Engineer: The target is a Pseudomonas IS66 family transposase: MAHARRKFVDAQKVQPKGKTGRADIAPTKINKLYGIERELKGVSDEQRFMDRQEKSLPILAQLKSWLEKTQSQVTPQSVLGKAVNYLASNWSRLERYVEATA

The starting minibinder is: SARRNVRRAERTVSRALSRPQRVERAGESPRAKFAANLPAIAAVIRLVMALRALREEEAREAAQ

In silico complex, binder last:
């Protein structure tokens, strides 16, 4: 039953085509992270850890790459530059939740 | 307008970043810290999209 979740990973290899470039990032990735956490409220600690590794980490990696690219393209003193610098500089700490069980 | 959307998105980013930075790290779980920053990440994405839309609008106006 819950172990069957890992079989779904292969379907994503068939659809590698997203948009090219930084224009591929979209607010829907944030909604997916929210949705994953919502699905995990009632699951065991072990399932939560595994699903975060499998489902959330790839999205977090895409966001990190996008943040770093954006950071190189913006004026550091702008509102956007300050925000991207904060998020990019703290990203490893912010994503540490995927290694937690709660 | 595109300019108004950019200004609104900038204020949203600034507001969202102020909340996560109010030193909530003592005793807070990593999940809570990440969740507190999700609105800021979303706001940043929206600001980039608003800026792109503004540039596209300015380019169309300049071509006319």

Analyst: Every structure and binding outcome here is predicted rather than measured.

Engineer: Binder L17, in helix 1, touches target A83 and Y86; binder I41, in helix 2, touches target I30, L87 and W91. Should we expect L17G with I41M to improve binding?

Analyst: No, expect a steep decline. The binder shifts, M41 meets target L87, N90 and L94, and helix 1 loses contacts. Glycine may loosen that helix, though either substitution could be responsible.

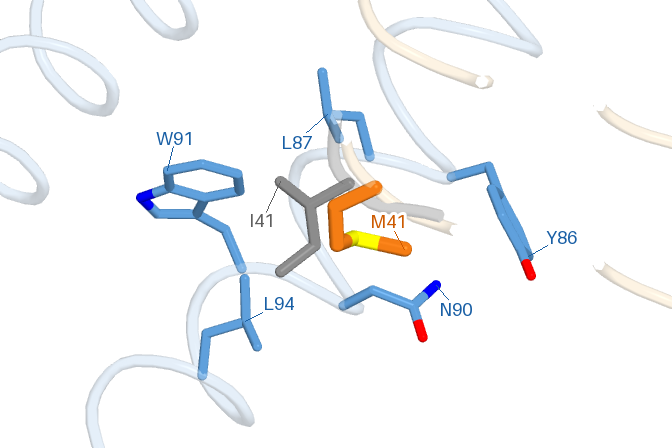
I41M near target L87, N90 and L94, with the old side chain gray (overlaid on the new pose), the new one orange and target residues blue. These views use one predicted model apiece and draw its polar contacts as dashes; the text follows the consensus of the predictions, so the two can differ.

Engineer: Binder E10, in helix 1, touches target V79, and helix 2's R31 forms a salt bridge with target E37. Is E10K with R31E stronger or weaker?

Analyst: Far weaker, as predicted, with no reliable placement. Target E37 might repel the new glutamate.

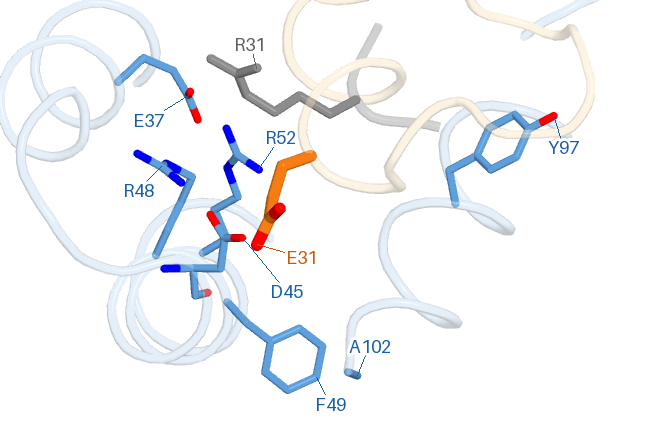
R31E with target E37, R48 and R52.

Engineer: In binder helix 2, F34 nestles among target L33, L60, L94 and Y97, while L47 meets target L80. Before I order E10S, F34S and L47K together, do they hurt?

Analyst: Yes, predicted binding suffers badly, and no convincing complex forms. Serine probably leaves the ring's hydrophobic pocket empty.

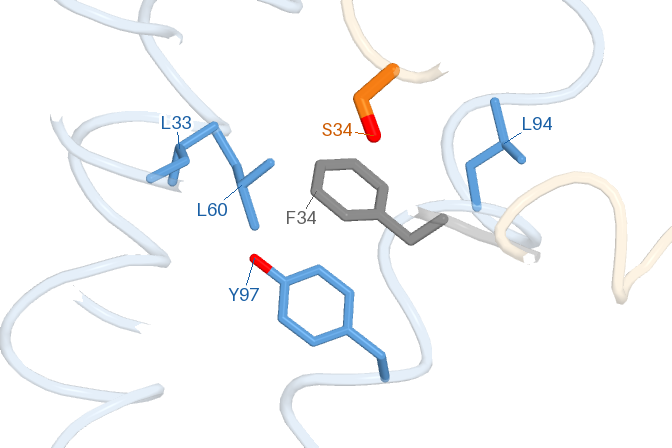
F34S, overlaid on the baseline pose, among target L33, L60, L94 and Y97.

Engineer: Binder L38, in helix 2, rests against target I30 and Y34. Does E10R with L38D improve or spoil binding?

Analyst: It is expected to spoil it severely. The placement is uncertain, but burying aspartate against nonpolar side chains is likely costly.

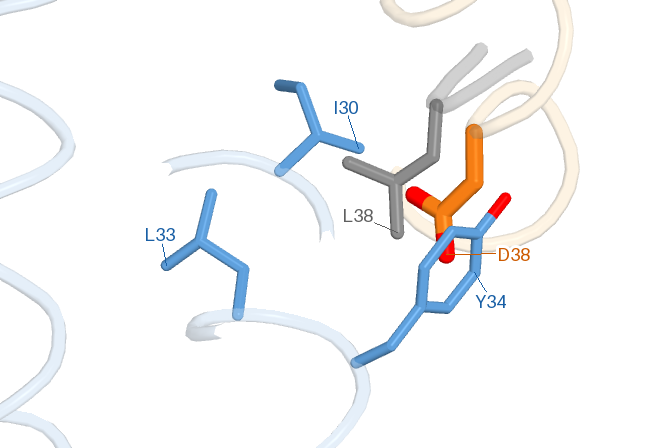
L38D, overlaid on the baseline pose, beside target I30, L33 and Y34.

Engineer: Binder V13 and Q21, in helix 1, touch target V79 and Y86 respectively. Do V13T, Q21Y and F34A undermine the baseline?

Analyst: Yes, modelled binding falls. The binder shifts, T13 and Y21 make no lasting contact, and A34 keeps only target Y97, suggesting alanine is too small for the pocket.

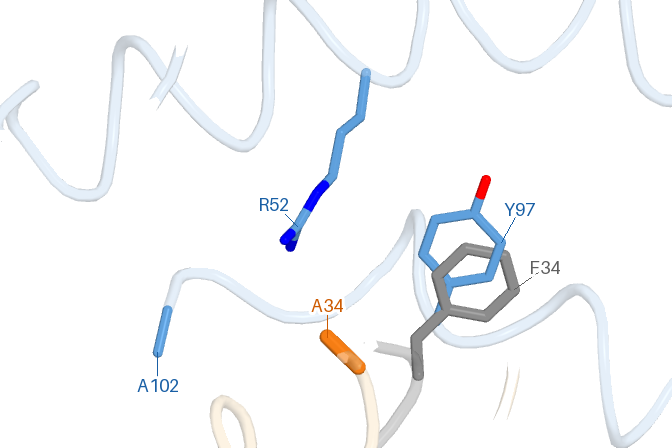
F34A near target R52, Y97 and A102, with the old binder overlaid on the new pose.

Engineer: Binder I45, in helix 2, fits against target I25, A26, P27, I30 and W66. Should L17F, I45V and L47R bring improvement?

Analyst: No, expect a large decline. Valine may underfill that patch, but without a dependable structure the cause stays open.

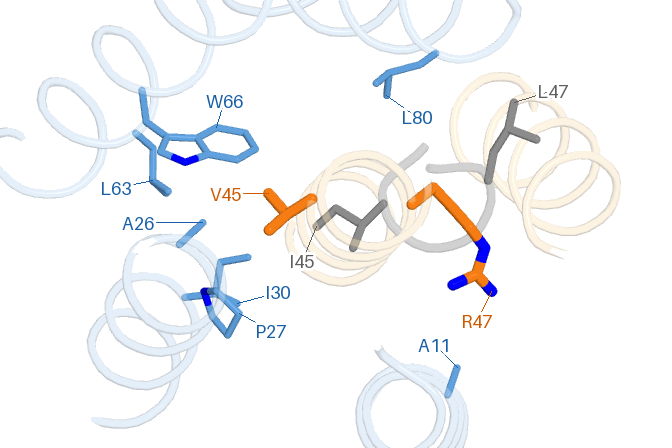
I45V and L47R with target A26, P27, I30, W66 and L80.

Engineer: Binder P20, in helix 1, grazes target Y86, and helix 2's A40 grazes target L87. Is the P20I, A40S, L47F mutant stronger or weaker?

Analyst: Much weaker in prediction. Binder I20 meets target Y86, S40 still grazes target L87, and F47 reaches target V79 and L80. However, binder R46 and M49 leave target P27. These contacts don't readily explain so large a drop.

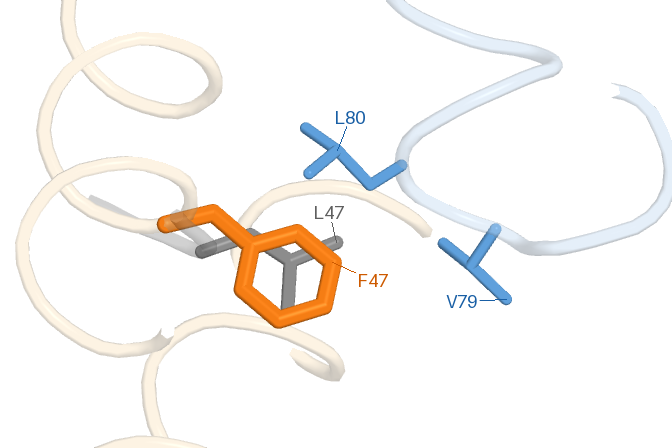
L47F beside target V79 and L80.

Engineer: Before I order L17I with R31M, replacing the arginine paired with target E37, does it hurt?

Analyst: No, it's predicted to be essentially neutral, so the baseline stays. Binder I17 keeps target A83, and M31 lies against target E37 and Y97. The salt bridge seems dispensable, perhaps because removing arginine also relieves repulsion from target R52.

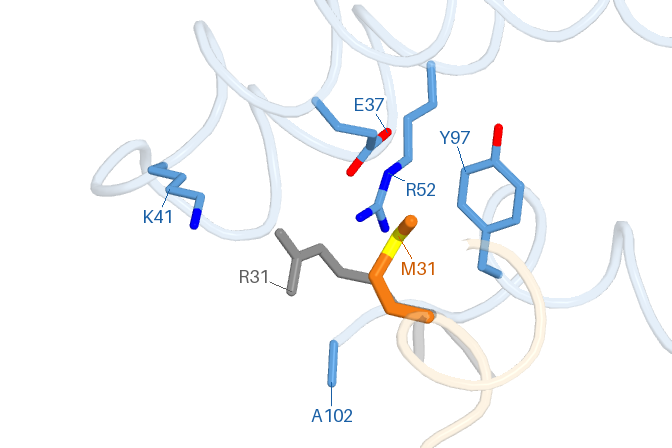
R31M with target E37, R52 and Y97.

Engineer: Binder V48, in helix 2, touches target W66 and L80. Do E10D, L38M and V48L improve or spoil binding?

Analyst: They greatly spoil computed binding, leaving no trustworthy arrangement. Each preserves its chemical class, so side-chain shape may matter.

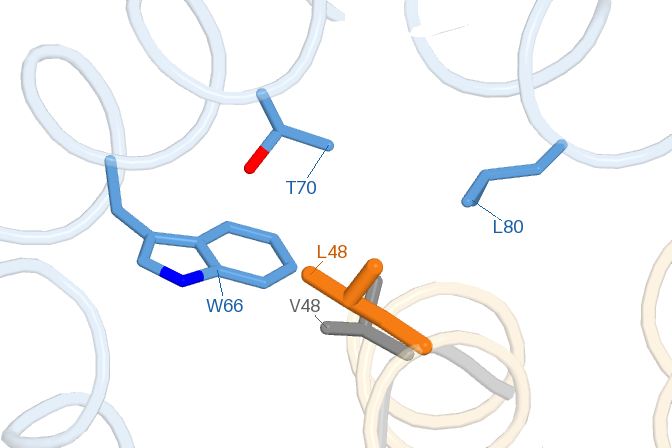
V48L, overlaid on the baseline pose, near target W66, T70 and L80.

Engineer: Binder R46, in helix 2, leans on target P27. Do F34L, I45R and R46L undermine the baseline?

Analyst: Yes, predicted binding drops sharply, with no settled placement. Arginine at 45 plausibly pushes charge into a hydrophobic patch.

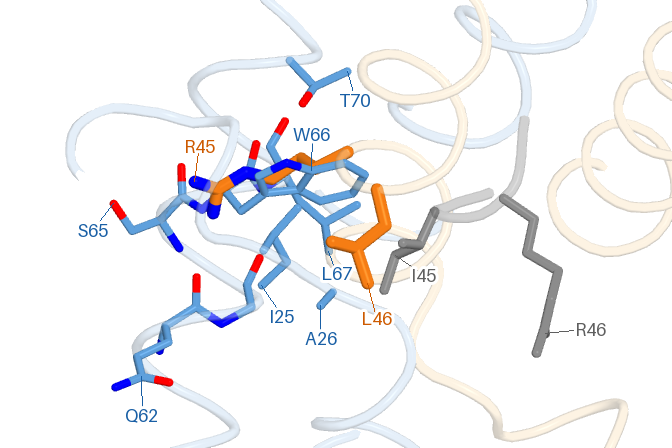
I45R and R46L, overlaid on the baseline pose, near target I25, A26 and W66.

Engineer: Should we expect improvement from F34I in the hydrophobic pocket, with R46W beside target P27?

Analyst: No, expect a major decline and no credible docking. Branched isoleucine may fit poorly where a flat ring sits, though the tryptophan could also contribute.

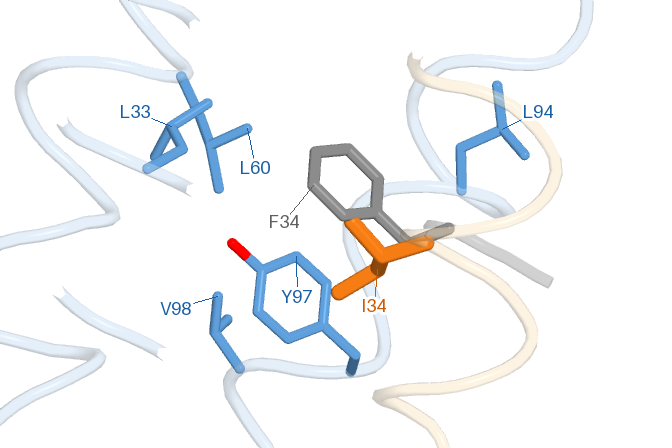
F34I, overlaid on the baseline pose, among target L33, L60, L94 and Y97.

Engineer: Binder A42, like its neighbour I41, touches target I30. Is I41L with A42R stronger or weaker?

Analyst: Stronger by prediction, making this the baseline. Binder L41 keeps isoleucine's partners and adds target L63 and L67. Binder R42 retains target I30 and hydrogen-bonds to target N31. Fuller packing and the polar bond may both help.

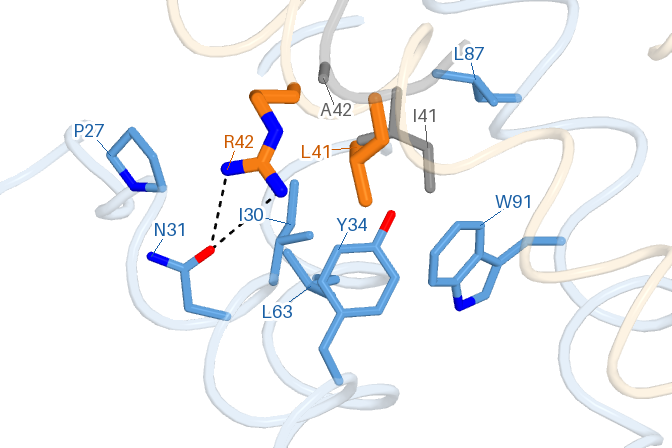
I41L and A42R with target I30, N31, L63, L87 and W91.

Engineer: Binder A35, in helix 2, has no consistent partner, and A40 only brushes target L87. Before I order A35F, A40L and L47E, do they hurt?

Analyst: No, they're predicted to help, and all carry forward. Binder F35 covers target L33, Y34, E37 and Y97, L40 engages target Y86 and L87, and E47 still touches target L80. Replacing the alanines probably buries previously unused surface.

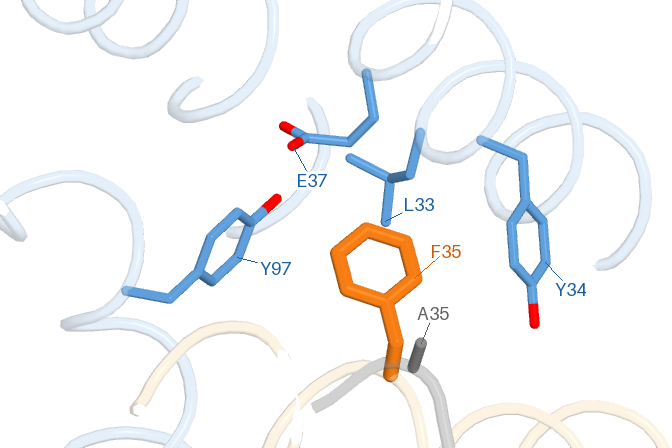
A35F with target L33, Y34, E37 and Y97.

Engineer: Binder F34 now also touches target W91, and R42 bonds to target N31. Do F34R, L38F and R42L improve or spoil binding?

Analyst: They tend to spoil it, as modelled. Binder F38 meets target L33, Y34 and L94, and L42 meets target P27 and I30 without the hydrogen bond. Binder R34 keeps target Y97 but sits near target R52, likely trading pocket packing for repulsion.

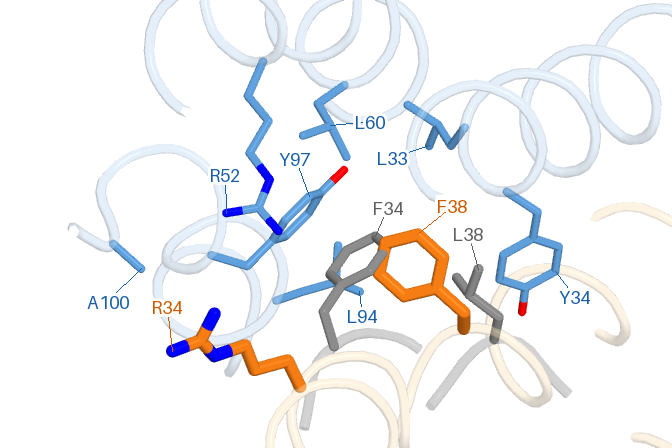
F34R and L38F with target L33, Y34, R52, L94 and Y97.

Engineer: Binder P30, in helix 2, touches target Y97 and A100, while L40 and L41 share target L87. Do P30L, L40F and L41M undermine the baseline?

Analyst: Yes, expected binding falls steeply, and the placement is unresolved. Both mutants with methionine at 41 fare badly, hinting at poor fit, but neither isolates it.

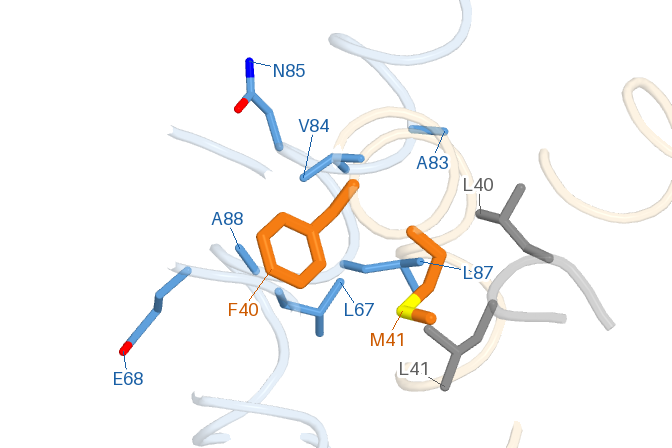
L41M and L40F, overlaid on the baseline pose, near target L67, A83 and L87.

Engineer: Binder L40 touches target Y86 and L87, E47 touches target L80, and helix 2's R52 skims target Q73. Should L40Y, E47L and R52E improve things?

Analyst: Yes, improvement is expected, and this becomes the baseline. The binder shifts: Y40 spans target A83, Y86 and L87, L47 meets target L80, and E52 brushes target K19 and G21. Binder E24 also forms a salt bridge with target R93. The broader ring and restored leucine may suit these largely nonpolar surfaces.

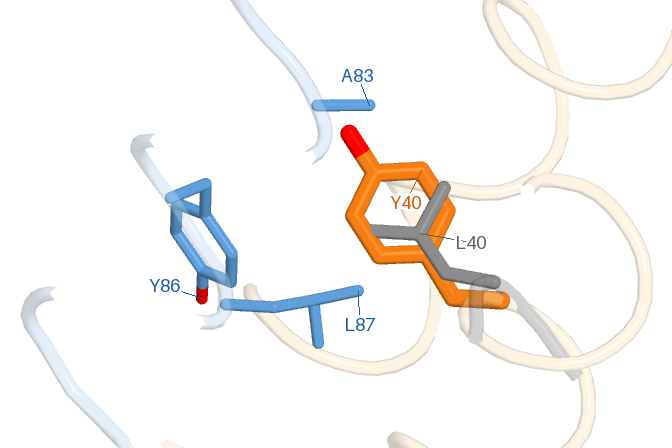
L40Y with target A83, Y86 and L87.

Engineer: Which design is best overall?

Analyst: The one carrying A35F, A40Y, I41L, A42R and R52E, predicted to bind far better than the start: SARRNVRRAERTVSRALSRPQRVERAGESPRAKFFANLPYLRAVIRLVMALEALREEEAREAAQ

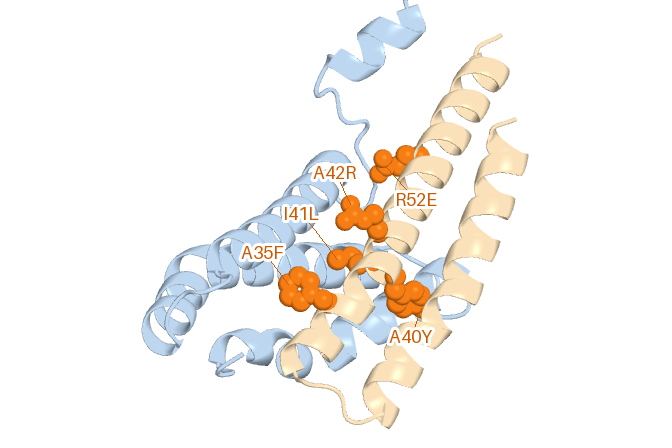
The final complex, target pale blue and binder pale orange, with side chains that differ from the start as orange spheres.

Engineer: What does this target want from a binder?

Analyst: The predictions favor a closely fitted hydrophobic face on helix 2. They prefer aromatic F34 and F35 around target L33 and Y97, and Y40 beside target Y86. Aliphatic binder L38, L41, I45 and V48 cover the surface around target I30, W66 and L87, while R42 supplies a hydrogen bond to target N31. Binder position 47 accommodates leucine or glutamate, and position 31 arginine or methionine.

They disfavor replacing binder F34, putting charge at 38 or 45, and assuming that similar side chains are interchangeable. Every mutant combines substitutions, so each single-position preference remains an inference.